Shaping a minibinder against riboflavin synthase

The target is riboflavin synthase from Chlorobiales, or possibly one domain of it: MFTGIIKDVGRVRGVTRRQGGLRLRVEYSNTTEFSNLSVDESISINGVCQTVVALGEGWFEVDTVEETLAKTTLGSLQNGALVNLERALRPLDRLGGHFVLGHVDCAATVLEIRELGSSREFWIAFPEAFSPFIVSAGSITIDGISLTVAKLKEQLFAVAVIPFTFAHTTINELRPGRQVNLEFDILGKYVARQLGNASSSGQSDSKISETWLQEHGF

The starting design is a minibinder of 93 residues: MSEEEEEEERRKKLLEAYKTLKDNARKRLEDLEEAIEMLEEEIERMEEEEDEDDEEAREELEETKELLESFKEGYKKYKKAYKDLKREIKKLQ

In silico complex, binder last:
């Protein structure tokens, strides 16, 4: 489990084709946060949950399967690319952000970036199929960053990015046309389920199914 | 595993899921309450300093009011979800 509070901006230093996927080597710079990584620990890379398989001084490696490469921006990473890093929550960690599984729902396109005084407004296009999962004033994860939906239209939403987040994440590298990983808030998915049940001719199934649990990482 | 053991394990998983969602909803409501208060204070300040000839200031005030209403609508939805989750948890306990 993650929070969407980015702890480092890492850099891809190796992309090696393996049977059934890629091995990624990622350098980190925040040694205070990452010097005690363990093999088998979960780490978020641009919002994609991956398992550490190897370690060295200032770096770790993960194996990324083809399904993940096809569904996320991880398949487009090249040497030198910057990535947002977050370690999975530990029992004593303080919570911030929101509940983030690290299960990317889709890749989406940055359409426009507007300057608003000291902050920036990022407009993101998303596939129509995901419209029910976005809630105004709700949380969303963009490349592993927990952000609040400030404005919402049919197939577009906007987030406001404060200077700290802009300076300390890869969001400062984004330009119109760039792809980002989206994970919709699990609470928004629950709200969407409740609204759909209420409108289905009085037949209400407020219970969460086993299928829903599996789809959402429980 | 017997059918009874499978049913109890399913109940525990479902209870865990509802508790996680409830805690997320509570956190979101707390954050929204703070954000709404900050927006209301900002709007009051902007209205006290309003210059009718400053079109940028008037547009910024209007956008801030729209954001406030958006957050209030979100708050209502999460409040309803929170109450529903509490009810579902009680049924499983």
């Amino acid at each position: 489990m993650f929070t969407g509070i980015i702890k480092d901006v890492g850099r891809v230093r190796g992309v090696t084709r393996r049977q059934g996927g890629l091995r990624l080597r990622v350098e980190y710079s925040n040694t205070t946060e990452f010097s005690n990584l363990s093999v088998d620990e979960s780490i978020s890379i641009n919002g994609v949950c991956q398992t550490v398989v190897a370690l060295g001084e200032g770096w770790f490696e993960v194996d990324t399967v083809e399904e993940t490469l096809a569904k996320t921006t991880l398949g487009s990473l090249q040497n030198g690319a910057l990535v947002n890093l977050e370690r999975a929550l530990r029992p004593l960690d303080r919570l911030g952000g929101h509940f983030v599984l690290g299960h990317v729902d889709c890749a989406a396109t940055v359409l426009e970036i507007r300057e608003l005084g000291s902050s920036r407004e990022f407009w993101i296009a998303f596939p129509e199929a995901f419209s029910p999962f976005i809630v105004s004033a709700g949380s969303i994860t963009i490349d592993g960053i927990s952000l609040t939906v400030a404005k919402l239209k049919e197939q577009l939403f906007a987030v406001a990015v404060i200077p700290f987040t802009f300076a300390h994440t890869t969001i400062n590298e984004l330009r119109p046309g760039r792809q980002v990983n989206l994970e919709f808030d699990i609470l928004g998915k629950y709200v969407a389920r409740q609204l759909g049940n209420a409108s289905s001719s009085g037949q209400s199934d407020s219970k969460i199914s086993e299928t829903w649990l599996q789809e959402h990482g429980f | 595993m017997s059918e009874e053991e499978e049913e109890e394990e399913r109940r525990k998983k479902l209870l865990e899921a509802y508790k996680t969602l409830k805690d997320n909803a509570r956190k979101r409501l707390e954050d929204l309450e703070e954000a709404i208060e900050m927006l209301e204070e900002e709007i009051e300040r902007m209205e006290e300093e309003e210059d009718e000839d400053d079109e940028e200031a008037r547009e910024e005030l209007e956008e801030t009011k729209e954001l406030l209403e958006s957050f209030k609508e979100g708050y209502k939805k999460y409040k309803k979800a929170y109450k529903d989750l509490k009810r579902e948890i009680k049924k499983l306990q």

The site on the target includes a largely nonpolar helical surface with Ile186, Leu187, Tyr190 and Val191. Alongside lie the strand residues Ala137 to Ser139, the loop residues Phe99, Val135 and Asp185, and a stretch of loop and helix from Ser204 to Phe218. All structures and changes in binding here come from computation, not measurement. Each round alters the incumbent, the best design so far. Residue numbers up to 93 refer to the binder, and higher ones to the target.

What does N24L do in the binder's first helix? The starting design has no reliable placement on the target, so Asn24 has no contacts to judge by. The replacement is predicted to stabilize the complex and gives a new incumbent. Leu24 rests against the target's Phe99, and trading a polar amide for a hydrocarbon plausibly provides a foothold on that ring.

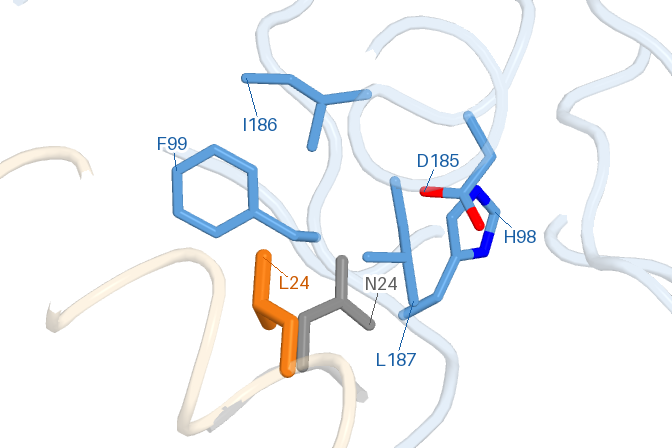
N24L is shown with target residues His98, Phe99, Asp185, Ile186 and Leu187, with the old side chain gray, the new one orange and the target's residues blue. In every panel, a dashed line is a polar contact in that particular model; only those that persist from model to model count as bonds in the text.

In the second helix, Lys77 only grazes the target's Val135 and Val191. How does K77T fare? The predicted effect is positive, and the replacement stays. Thr77 fits against both valines, while the binder's Leu14 picks up Leu213. A short, branched side chain probably suits this nonpolar patch better than a long, charged one.

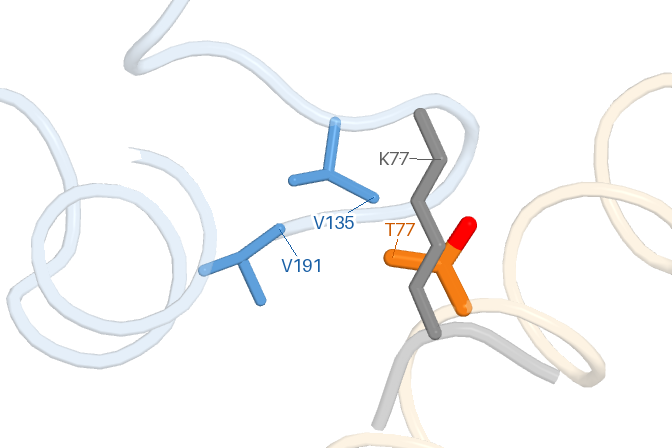
K77T is shown with target residues Val135 and Val191.

Arg10, in the first helix, lies against the target's Glu210 and forms a salt bridge with it, while Ala81, in the second, brushes Tyr190 and Val191. What happens with R10I and A81K together? The pair is predicted to diminish binding sharply and is dropped. No dependable pose remains. Isoleucine cannot keep the salt bridge, and lysine may force bulk and charge into a tight nonpolar spot, but this round cannot separate the two effects.

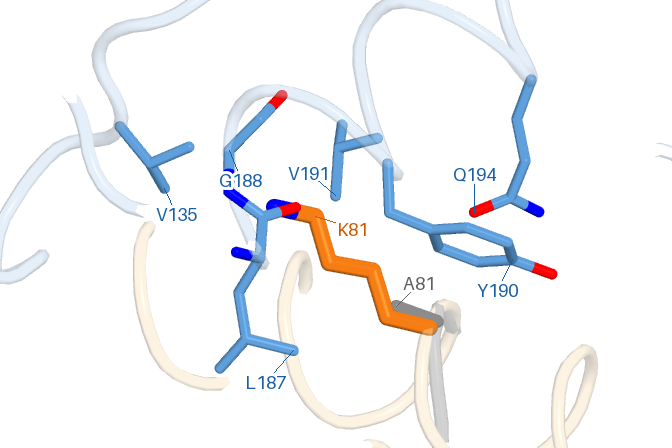
A81K is laid onto the earlier design's pose, with target residues including Leu187, Tyr190 and Val191.

What about R28L, where the first helix's Arg28 makes a hydrogen bond to the target's Ser139 and a salt bridge with Asp185? It is predicted to destabilize the complex severely, so arginine stays. The binder again lacks a clear placement, probably because leucine offers these polar partners nothing to bond with.

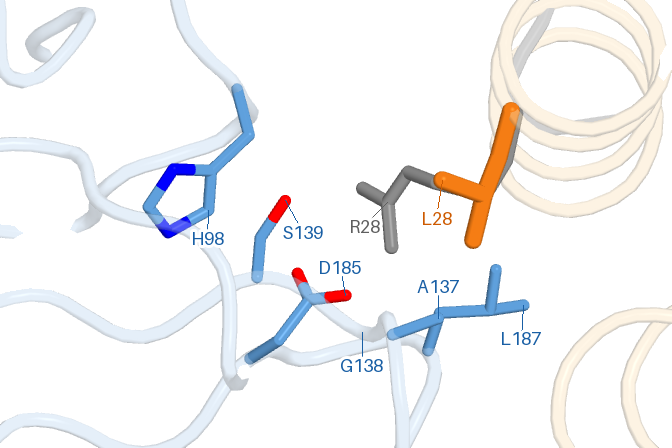
R28L is shown with target residues including Ser139, Asp185 and Leu187.

Leu85, on the second helix, leans on the target's Tyr190. Which way does L85D go? Its predicted effect is strongly negative, and it is discarded. The variant has no trustworthy pose. Aspartate is costly to strip of water and likely makes a poor substitute for hydrocarbon against an aromatic ring.

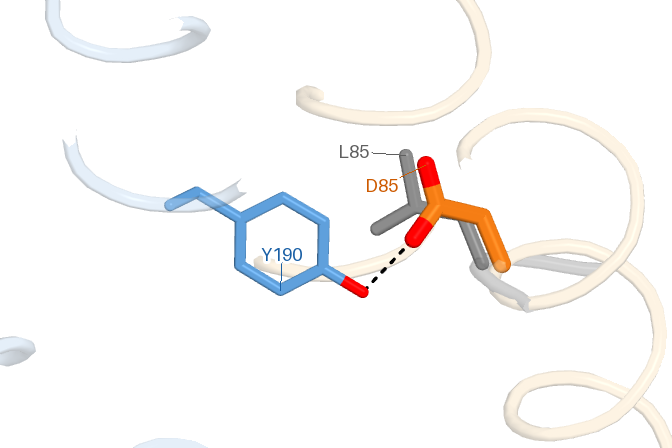
L85D is shown with the target's Tyr190.

Return to Arg28 and its links to the target's Ser139 and Asp185. What does R28H bring? Predicted binding is about unchanged, and the incumbent stands. His28 hydrogen bonds to the backbone of Ala137 and lies against Gly138. Elsewhere, the first helix gains contacts with Phe218 and Ile186, while the second loses packing against Val135 and Val191. Set beside leucine, histidine suggests that a polar anchor matters here more than the salt bridge itself.

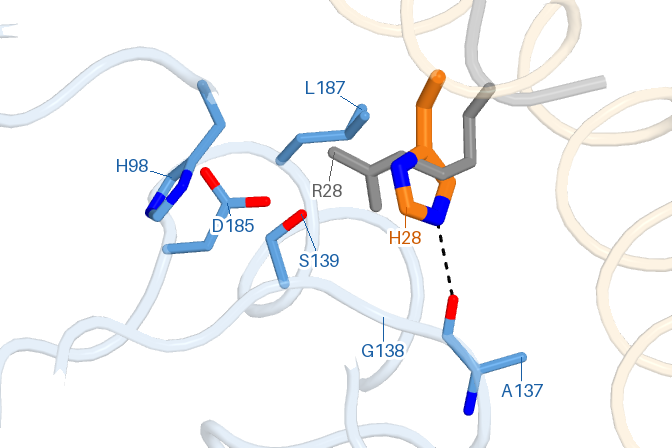
R28H is shown with target residues including Ala137, Gly138, Ser139 and Asp185.

Lys13 in the first helix just reaches the target's Leu213, and Glu88 in the second skims Tyr190 and Lys207. What follows from K13Y with E88N? Together they are predicted to boost binding, and both are carried forward. Tyr13 nestles against Glu210, Leu213 and Phe218 and hydrogen bonds to the backbone of Phe218, while Asn88 hydrogen bonds to Tyr190. The binder's Ala17 gains Leu213, Asp84 gains Leu195, Leu21 trades Trp212 for Phe218, and Leu14 loses its packing against Ile208 and Leu213. The broad ring and the new hydrogen bonds may all help, and neither replacement can be credited alone.

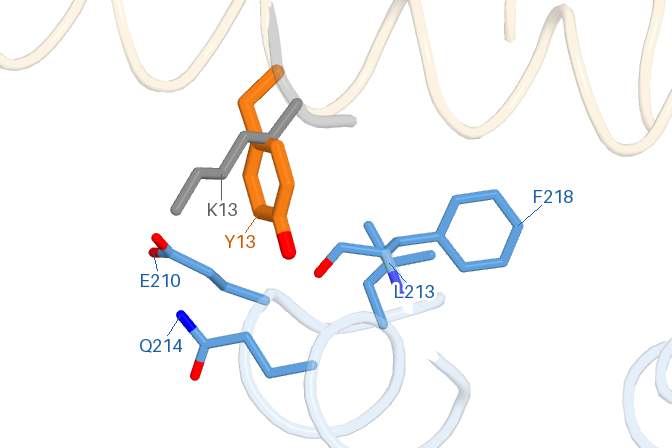
K13Y is shown with target residues Glu210, Leu213, Gln214 and Phe218.

How does Y78Q turn out, given that Tyr78 on the second helix covers the target's Val135, Gly138 and Leu187? It is predicted to diminish binding greatly, and tyrosine is retained. Gln78 makes only glancing contact with Val135 through Gly138, and the binder's Leu24 loses Leu187. A slim, polar side chain apparently cannot fill the space that the ring occupies.

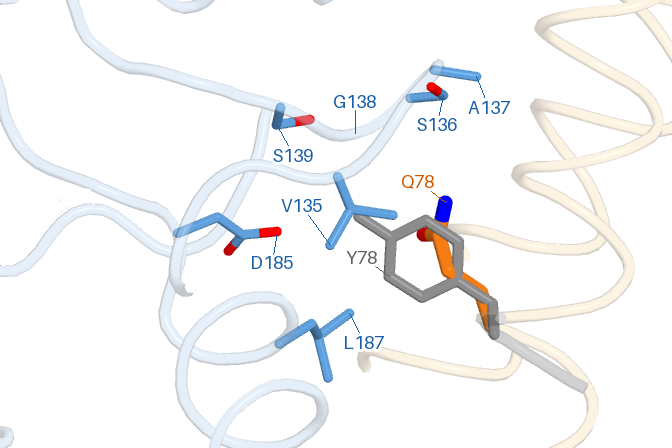
Y78Q is shown with target residues including Val135, Gly138 and Leu187.

Leu14, in the first helix, now has only faint contact with the target's Leu213. What would you expect of L14F? This replacement is predicted to stabilize the complex and joins the incumbent. Phe14 spreads across Ile208, Ser209, Glu210 and Leu213. Hydrogen bonds also appear from the binder's Tyr18 to Ser206, Asp84 to Gln194, and Lys91 to the backbone of Ser204. The larger ring seems to close a gap and may help settle this stretch of the target.

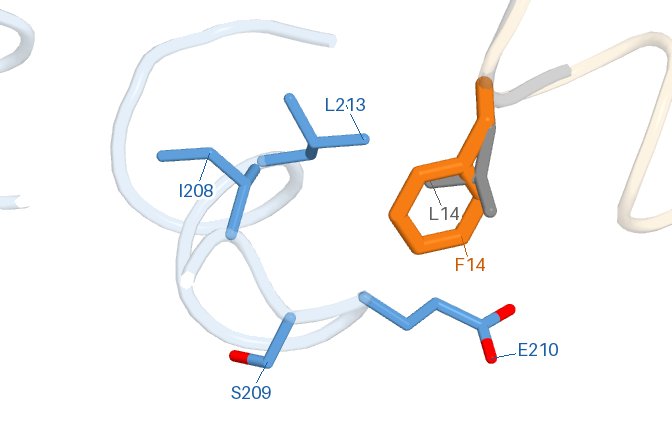
L14F is shown with target residues Ile208, Ser209, Glu210 and Leu213.

One helical turn along, Tyr18 bonds to the target's Ser206 and rests on Ile208. Where does Y18Q lead? The predicted effect is negative, so it is set aside. Gln18 scarcely reaches Ser206, Phe14 loses Ile208, and Lys91 loses its bond to Ser204. Glutamine can form hydrogen bonds too, so tyrosine's reach and flat surface are probably what count.

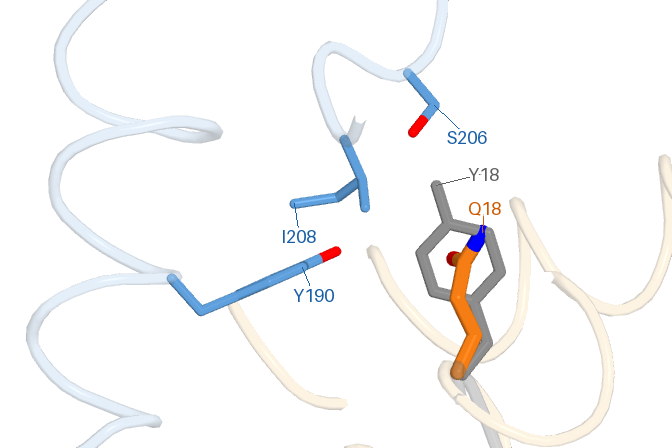
Y18Q is shown with target residues Tyr190, Ser206 and Ile208.

And L85I, back where Leu85 meets the target's Tyr190? The predicted effect is roughly neutral, and leucine remains. Ile85 still sits against the ring. The binder's Tyr18 gains Tyr190, while Phe14 loses Ile208 and Leu21 loses Ile186. Taken with aspartate, this suggests that nonpolar character matters more here than exact shape.

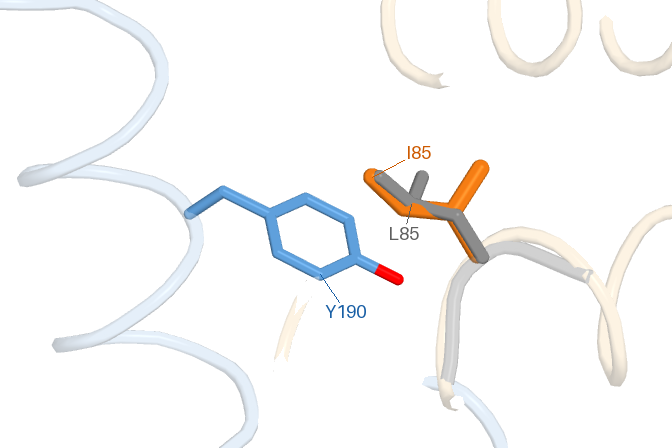
L85I is shown with the target's Tyr190.

Thr20 in the first helix contacts the target's Phe218. What comes of T20H? Binding is predicted to hold about level, and the replacement is not adopted. His20 meets the same phenylalanine and finds no new partner, so its extra bulk seems to add little.

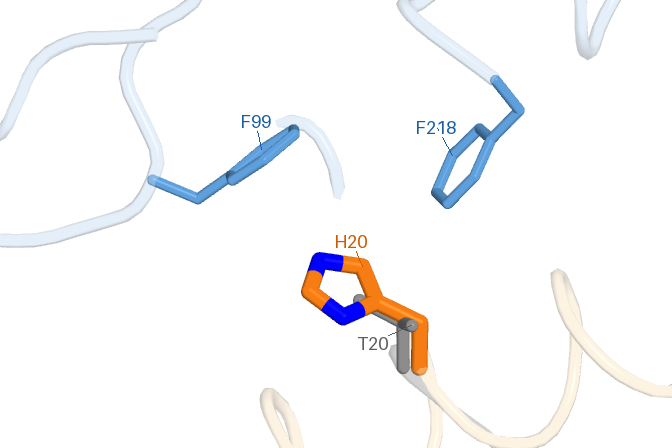
T20H is shown with target residues Phe99 and Phe218.

What of Y82L, at a second-helix position where Tyr82 has no lasting contact with the target? The complex is predicted to be about as stable as before, and the incumbent holds. Leu82 has no lasting contact either, which may explain the result. The target's Tyr190 gains the binder's Tyr18 as a packing partner and loses Ala81.

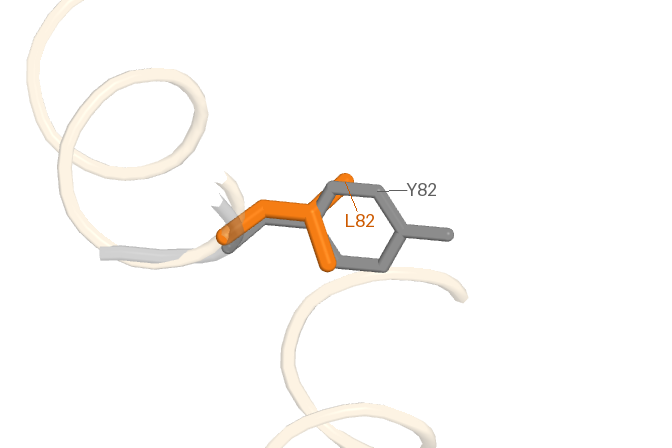
Y82L is shown with no target residue near enough to be drawn.

Phe71, on the second helix, sits against the target's Ala137. How does F71W compare? There is little predicted difference, so phenylalanine stays. Trp71 keeps Ala137 and hydrogen bonds to the backbone of Ala150. The binder's Leu32 gains Ala137 and Ser70 bonds to Ser136, while Leu67 loses Ala150. The contacts do not explain why these additions bring no gain.

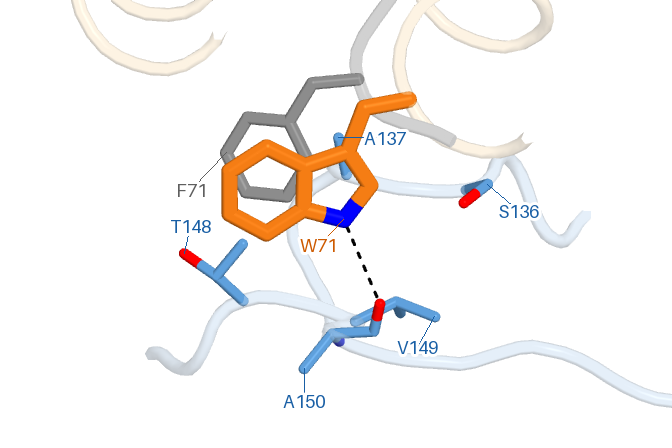
F71W is shown with target residues including Ser136, Ala137 and Ala150.

Lys27, in the first helix, makes no persistent contact with the target. What does K27G do? Predicted binding hardly moves, and lysine is kept. Gly27 also stays clear of the target, though neighboring Arg28 loses its bond to Ser139. Glycine tends to loosen helices, but no clear cost emerges here.

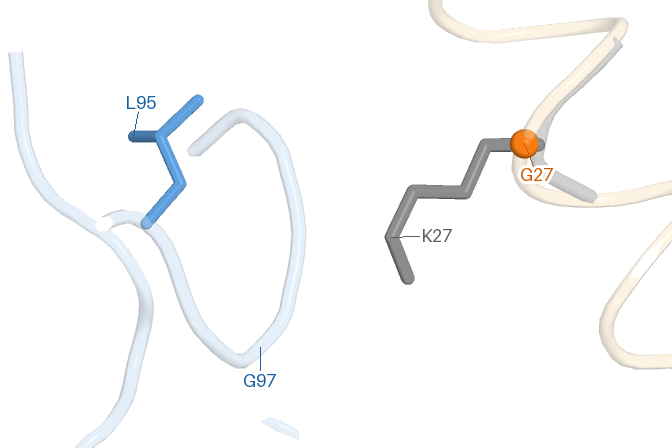
K27G is shown with target residues Leu95 and Gly97.

The best design overall carries N24L, K77T, K13Y, E88N and L14F. It has a confidently modelled interface and is predicted to bind far better than the start: MSEEEEEEERRKYFLEAYKTLKDLARKRLEDLEEAIEMLEEEIERMEEEEDEDDEEAREELEETKELLESFKEGYKTYKKAYKDLKRNIKKLQ

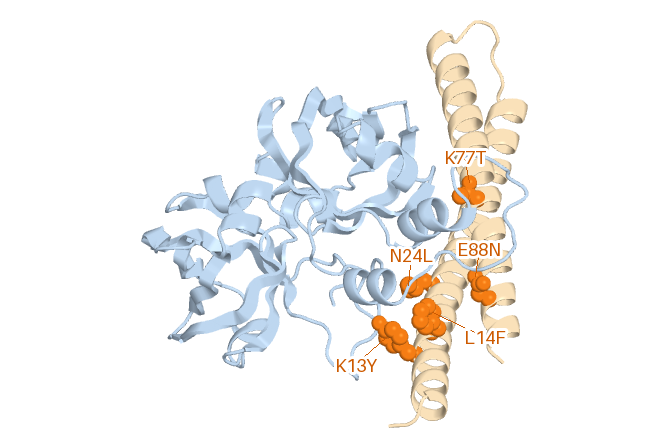
The whole final complex is shown with the target pale blue, the binder pale orange and the side chains that differ from the start as orange spheres.

What, then, does this target want from a binder? On the first helix, the predictions favor aromatic side chains at positions 13, 14 and 18 against the target's Ser206 to Phe218 stretch, although Tyr13 is tested only alongside Asn88. They also favor leucine at 24 against Phe99 and Leu187, and a hydrogen bonding side chain at 28, arginine or histidine, beside Ala137 to Ser139.

On the second helix, they favor compact threonine at 77 against the target's valines, tyrosine at 78 over Val135, Gly138 and Leu187, and leucine or isoleucine at 85 on Tyr190, which also hydrogen bonds with the binder's Asp84 and Asn88. They argue against a purely nonpolar residue at 28, an acid at 85, glutamine in place of the rings at 18 or 78, and giving up Arg10 while putting lysine at 81. The replacements tried at 20, 27, 71 and 82 offer no predicted advantage.